A nanobody against a Moraxella BrnT family toxin

The target is a BrnT family toxin from Moraxella.

Target sequence: MNQTHIINDITFEWDSNKALLISKTHGVTFQECATILFNPTTITKQDYRDYGERRFISTGCSDKARILTVVWTERYDKIRLITGFLASKDQIKEFYYG

Starting nanobody: QVQLQESGGGTVQPGGSLKLSCSAAPELIDRIFGMGWFRQAPGQEREFVAGIGWDGRLTYYADSVKGRFTISRDNAMNAVYLQMNSVKAEDTAVYYCAAGRGAIILYPDSDNYYWGQGTQVTVSS

Predicted structure:
């Protein structure tokens, strides 16, 4: 079941069951996750694992001043958010020093 | 050093077309993801025109250019393009290419983007 969310005319989408799961297990919402993708300081890597689609991993500061890691992909004129969580210590180091 | 290089600017009549190009230096290949175009008219602040994601599937435009301009991307050439159609006098500006480490390129004054030197587009009757 897909949900959509629009910020600055950019459409984000995600699975509603996954949204519930990451809220429960990681304490984050996809709404907050989307905000890091606008932050110019966010860093991005391509996830080279084969999922049948190209996925990206971004680490950045959210609108709640937390450092998150967000996995996402491009879809037809949208960004699909796959998962999100608070950045690990290693990811925070890469964000600040890498 | 030149990290982004624009080309294709010039003079065009109202209603005409022009295609801008921007090449990223090869050393940027692992450092840029989103790319976009901005413009600055005389006496105005730099403003967003169009942006594109890494796969070229996500595109987004300022309201003033929707339906007239098309952004596209060729990752083999490490390049982004702006096809300008049905141009108007108010499209006269210096056009700047920008690239960032994030997915979305929207902020006209970000120190965290790479910027080109700009190319002049003049729409005159």
């Amino acid at each position: 079941m897909n949900q959509t969310h629009i910020i600055n005319d950019i459409t984000f989408e995600w699975d509603s069951n996954k949204a519930l799961l990451i809220s429960k297990t990681h304490g984050v919402t996809f709404q907050e996750c989307a905000t890091i993708l606008f932050n110019p300081t966010t860093i991005t890597k391509q996830d080279y694992r084969d999922y049948g689609e190209r996925r990206f991993i971004s680490t950045g500061c959210s609108d709640k001043a937390r450092i998150l890691t967000v996995v996402w992909t491009e879809r037809y004129d949208k960004i699909r958010l796959i998962t999100g969580f608070l950045a690990s210590k290693d990811q925070i180091k890469e964000f600040y020093y890498g | 050093q030149v990290q982004l290089q624009e080309s294709g600017g010039g003079t065009v009549q109202p209603g005409g077309s022009l295609k801008l190009s921007c090449s990223a230096a090869p050393e940027l290949i692992d450092r840029i993801f989103g790319m976009g175009w901005f413009r600055q008219a005389p006496g105005q602040e730099r403003e967003f025109v169009a942006g594109i994601g890494w796969d070229g599937r996500l595109t987004y435009y300022a309201d003033s250019v929707k339906g007239r301009f098309t952004i596209s991307r060729d990752n083999a050439m490490n390049a982004v393009y702006l096809q300008m159609n049905s141009v108007k006098a108010e499209d006269t500006a210096v056009y700047y290419c920008a690239a960032g480490r994030g997915a979305i390129i929207l902020y006209p004054d970000s120190d965290n983007y790479y910027w080109g030197q700009g190319t002049q587009v003049t729409v005159s009757s």

The site on the target takes in a helix bearing L37 and F38, the loop from N39 to T42, strand residues including I10, T44, R54, F56, W72, E74 and I79, and loops around N8 and Y76. Numbering is sequential along each chain, without an antibody scheme. All structures and binding outcomes here are computed predictions, not measurements. Mutations are always in the binder, and each trial builds on the running best.

Trial 1 is G56L, in CDR2, and predicted binding gets worse. Like the glycine, the leucine only grazes target E74. Next door, binder R57 loses its packing and backbone hydrogen bond to E74 and picks up target Y76, while binder F33 loses target K45. The loop may need glycine's flexibility here. The starting design remains the running best.

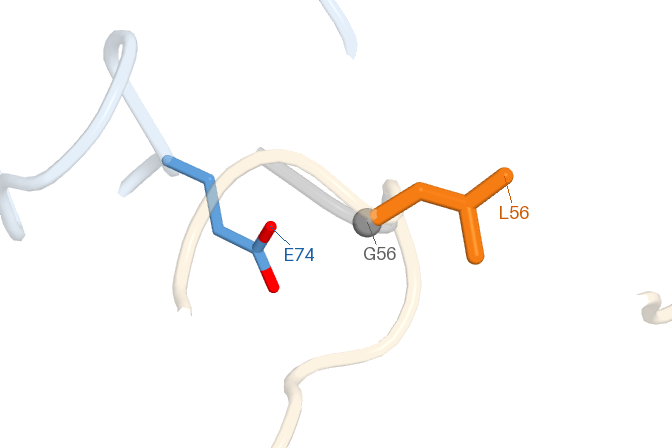
G56L beside target E74, with the old side chain in gray, the new one in orange and target residues in blue. The close-ups each come from a single predicted structure, whose polar contacts are dashed; the text follows the consensus of the predictions, so the two can differ.

Trial 2 enters F33V/L58I, and the verdict is a predicted improvement. In CDR1, the smaller V33 keeps target T44 and F56 and exchanges K45 for W72. In CDR2, I58 still lies against target E74, K78 and I79 and adds D77, though it loses a backbone hydrogen bond to E74. Binder R57 shifts from target E74 to Y76, and the salt bridge from binder D55 to target R54 goes. Better nonpolar fit may outweigh the lost polar bonds, but neither mutation can be credited alone. Both carry forward.

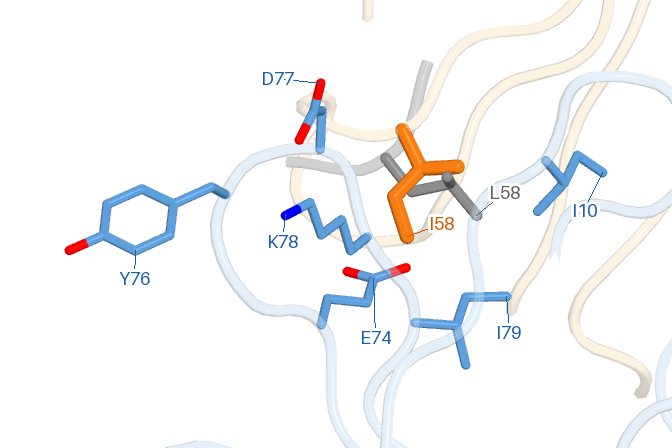
L58I among target I10, E74, D77, K78 and I79.

If the binder takes on I58K in trial 3, its engagement with the target will likely be severely impaired. The lysine touches target I10 and D77 and hydrogen bonds to the D77 backbone, but gives up E74, K78 and I79. Despite the acidic residues nearby, this spot seems to call for compact hydrophobic packing. I58 stays.

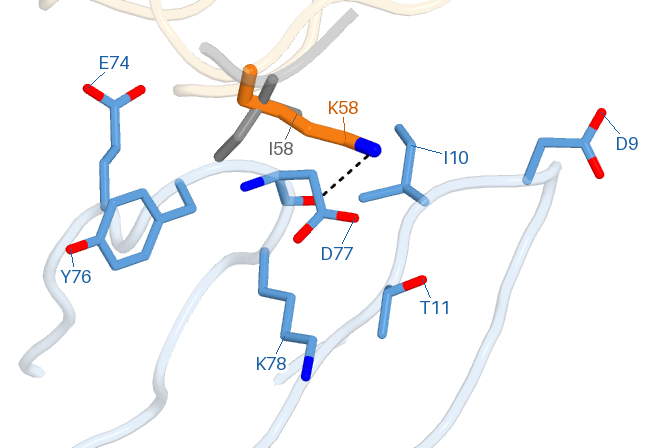
I58K near target I10, E74, D77 and K78.

Next to the running best, trial 4's Y60V/R101M/G102R is predicted to bind far worse. Beforehand, Y60 in CDR2 rests on target I10, R101 in CDR3 packs against target I43 and makes backbone hydrogen bonds with T44, and G102 skims target T42 and T44. The variant has no reliable pose, so the damage cannot be traced. It is dropped.

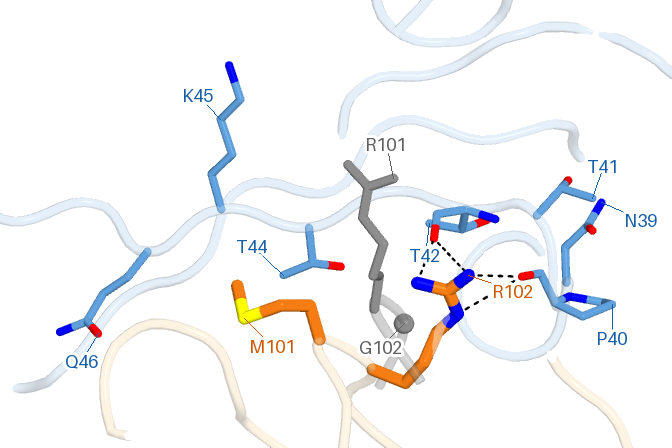
R101M and G102R beside the target stretch from N39 to Q46.

When it comes to R101N/I104H/S110G, all in CDR3, trial 5 predicts much worse binding. I104 ordinarily sits among target I10, L37, F38 and I79, and S110 against target P40. A polar histidine plausibly suits that hydrophobic patch poorly, but no dependable pose emerges and the other two mutations could contribute. None is kept.

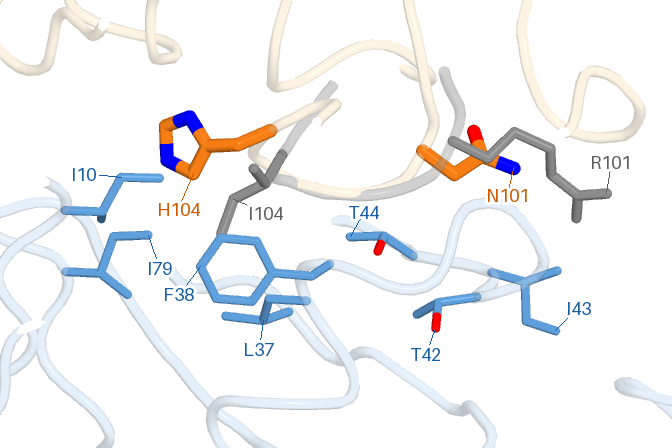
I104H and R101N with target I10, L37, F38, I43, T44 and I79.

The entry for trial 6 is L106E/S110A/Y113F, again in CDR3, with a verdict of heavily impaired predicted binding. L106 covers target N8 and F38, whereas glutamate hydrogen bonds to N8 and leaves the aromatic ring. A110 no longer holds target P40, although F113 does and binder D109 joins it. Lost nonpolar contact is a possible cause. The set is discarded.

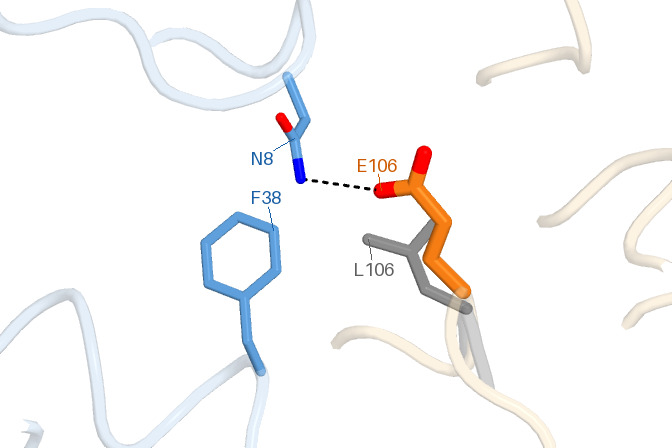
L106E next to target N8 and F38.

With R57N in CDR2, trial 7, engagement is expected to be enhanced. Arginine and asparagine both lie against target Y76, so the contacts do not explain the gain. A shorter, neutral side chain may simply make that contact at less cost. N57 joins the running best.

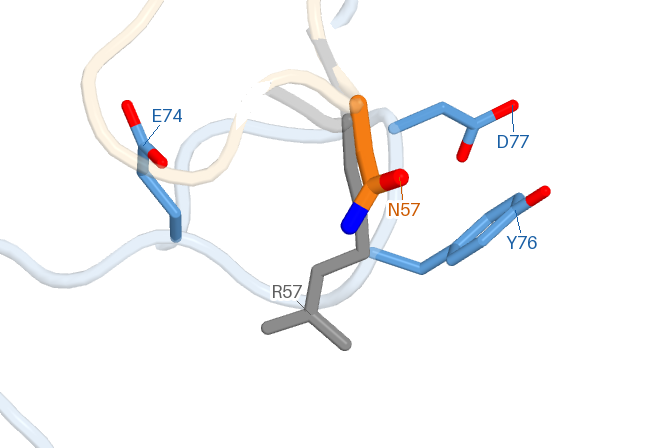
R57N near target E74, Y76 and D77.

Against that design, trial 8's N57P/Y113F is predicted to bind far worse. Both new residues keep their partners, target Y76 and P40 respectively. Elsewhere, binder D55 stops packing against target E74, and binder Y107 and S110 leave target P40, with Y107 turning to target N8 and F38 and binder D109 moving onto P40. Proline may strain CDR2, or the missing hydroxyl may unsettle CDR3. Neither is retained.

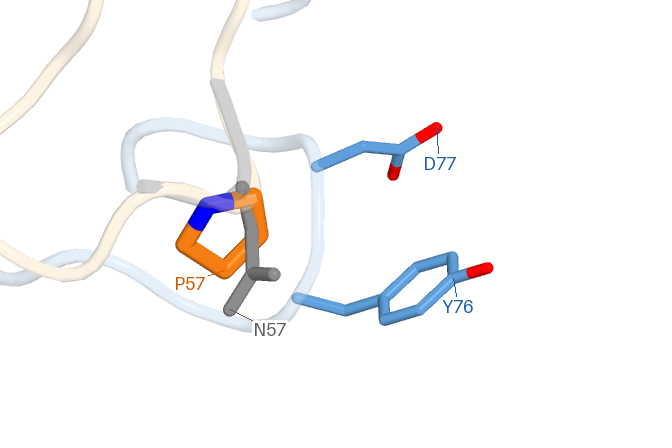
N57P beside target Y76 and D77.

For N57Y/R101Y/Y107L, trial 9, predicted binding drops sharply. Y57 keeps target Y76 and L107 keeps target P40, but Y101 loses the arginine's hold on target I43 and T44 and only brushes P40 and T42. Binder V33 also loses target F56, and binder A103 loses target L37. The clearest local loss is at 101, though that does not isolate the cause. The running best stands.

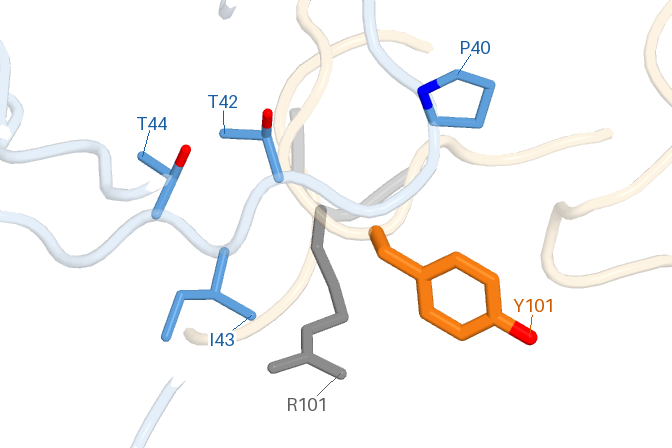
R101Y near target P40, T42, I43 and T44.

Trial 10 enters Y60R/R101K, and the verdict is a greatly weakened binder by prediction. R60 leaves target I10 for N8, hydrogen bonding to its backbone, and the salt bridge from framework K66 to target D9 disappears. K101 keeps the positive charge but hardly reaches target I43 or T44, while binder G102 takes up a backbone hydrogen bond to T44. Charge alone seems not to reproduce the arginine's contacts. Both mutations are dropped.

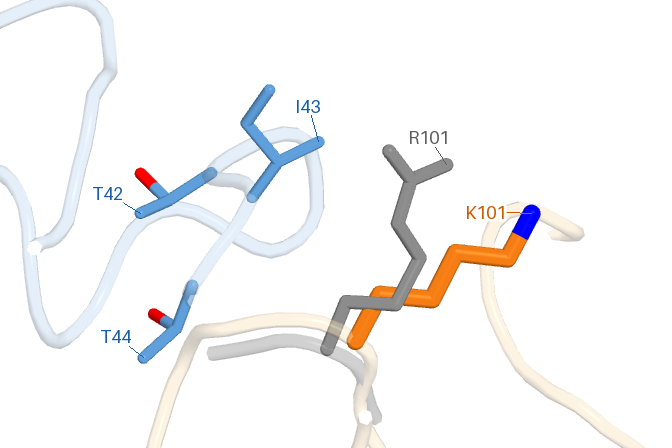
R101K alongside target T42, I43 and T44.

If the binder takes on V33L/G53D/D55N in trial 11, its engagement will likely be much impaired. L33 keeps the valine's partners. N55 removes one negative charge near target E74 and hydrogen bonds to it, but D53 puts another close by, where there was only glycine. Binder W54 loses its backbone hydrogen bond to E74, and binder R101 loses target I43 and T44. Repulsion or crowding at 53 could be responsible. Nothing carries forward.

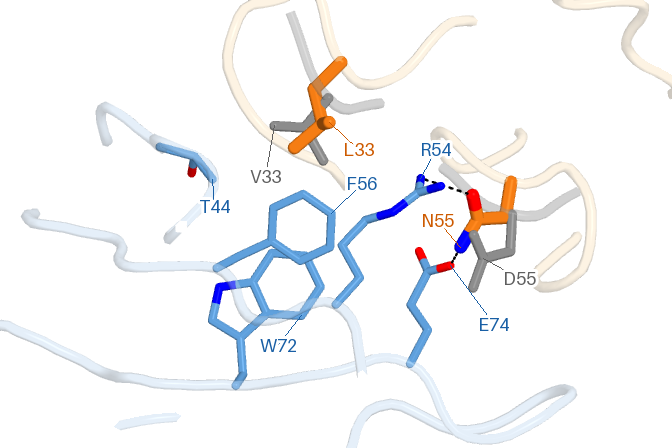
V33L and D55N with target T44, R54, F56, W72 and E74.

Compared with the running best, trial 12's G53Q/I58K/R101H is predicted to bind far worse. There is no trustworthy pose from which to read contacts. I58K already fared badly alone, so the result says little about the other two, and the variant is set aside.

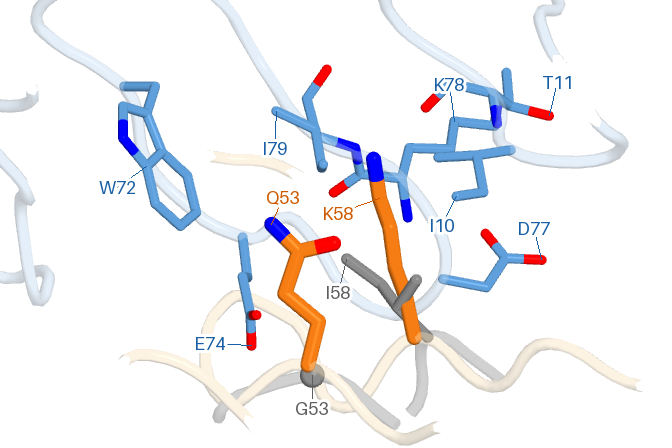
I58K and G53Q near target I10, E74, D77, K78 and I79, with the variant laid onto the earlier design's pose.

As for G53Y/I58V in trial 13, predicted binding gets much worse. Again the binder cannot be placed with confidence. G53 lies just within reach of target E74 and may leave no room for a ring, while valine trims the side chain that meets target I79. Neither is adopted.

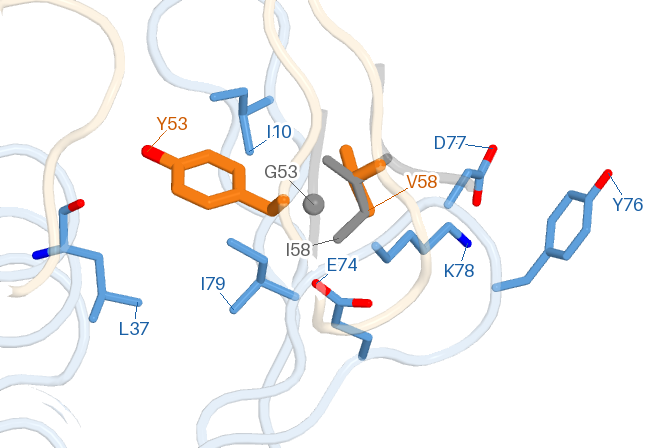
I58V and G53Y near target L37, E74, K78 and I79, with the variant laid onto the earlier design's pose.

The entry for trial 14 is W54Y/G102V/N112D, and the predicted verdict is an improved binder. Y54 keeps the tryptophan's packing on target R54 and F56 and its backbone hydrogen bond to E74, and adds a hydrogen bond to Q46. V102 nestles against target L37, F38, N39 and T42, where glycine offered almost nothing. D112 meets target P40 and T41 as before. Binder D55 regains its salt bridge to target R54, while binder V33 loses target F56. The new contacts at 54 and 102 are plausible sources of the gain, and all three mutations carry forward.

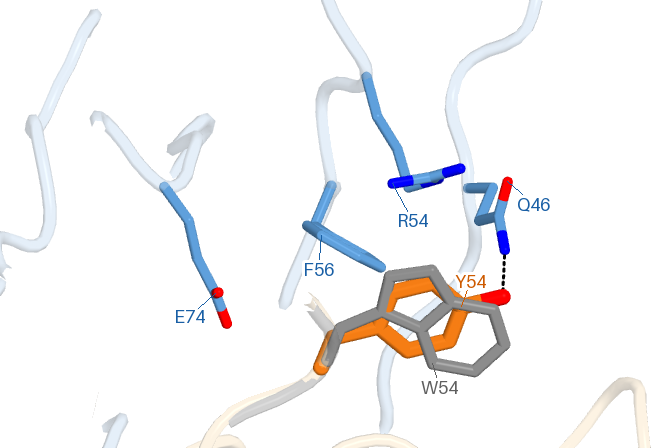
W54Y among target Q46, R54, F56 and E74.

With I58V alone in trial 15, engagement is expected to be preserved. Valine keeps all the isoleucine's partners, target E74, D77, K78 and I79. That points to G53Y as the likelier problem in trial 13, although the background differs. With no clear gain, I58 stays.

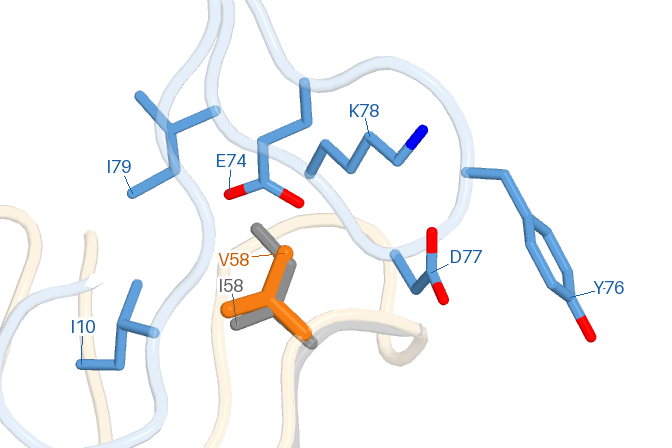
I58V with target E74, D77, K78 and I79.

Next to the running best, trial 16's L106I is predicted to bind about equally well. Isoleucine keeps target N8 but loses F38. That contact thus seems dispensable here, which suggests that the drop in trial 6 owes more to the added charge or the accompanying mutations. L106 stays.

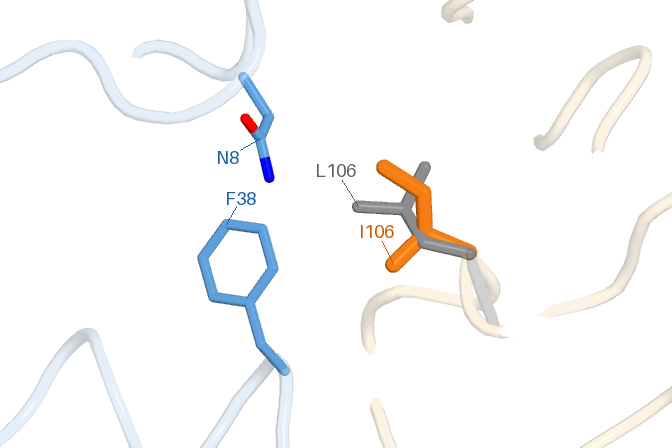
L106I beside target N8 and F38.

When it comes to Y54Q/N57L/S110L in trial 17, predicted binding falls steeply. Q54 keeps target F56 and the backbone bond to E74 but loses Q46 and R54. L57 moves from target Y76 to E74 and R75 and gains backbone hydrogen bonds. L110 and binder Y107 both leave target P40, while binder D109 moves onto it. The losses at the aromatic position and around P40 may outweigh the new bonds. The variant is dropped.

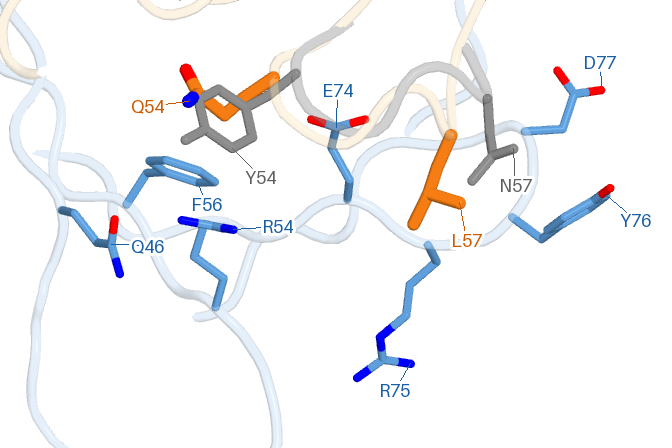
Y54Q and N57L with target Q46, R54, F56, E74, R75 and Y76.

The best design overall is that of trial 14, carrying F33V/W54Y/R57N/L58I/G102V/N112D. It is predicted to bind far better than the start, with a confidently modelled interface.

Final sequence: QVQLQESGGGTVQPGGSLKLSCSAAPELIDRIVGMGWFRQAPGQEREFVAGIGYDGNITYYADSVKGRFTISRDNAMNAVYLQMNSVKAEDTAVYYCAAGRVAIILYPDSDDYYWGQGTQVTVSS

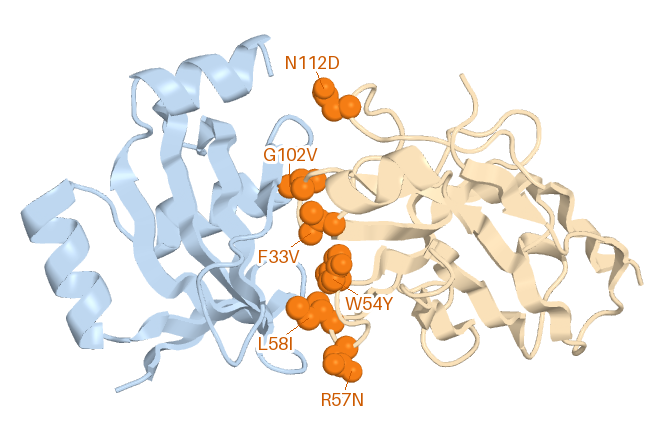
The final complex, with the target in pale blue, the binder in pale orange and the side chains that differ from the start as orange spheres.

For this target, the predictions favor hydrophobic CDR3 residues against the helix, with V102, A103 and I104 together covering target L37, F38, W72, I10 and I79. They favor leucine or isoleucine at 106, arginine at 101 along target I43 and T44, and binder Y107, S110 and Y113 around target P40. Across CDR1 and CDR2, they favor valine at 33, an aromatic residue at 54 over target R54 and F56, aspartate at 55 beside target R54, asparagine at 57, isoleucine or valine at 58, and tyrosine at 60 on target I10.

The predictions argue most directly against lysine at 58 and leucine in place of G56. Every variant that replaces binder G53, Y60, R101 or S110, or puts a polar residue at 104 or 106, also has much weaker predicted binding, but those mutations all come in combinations, so their individual costs remain uncertain.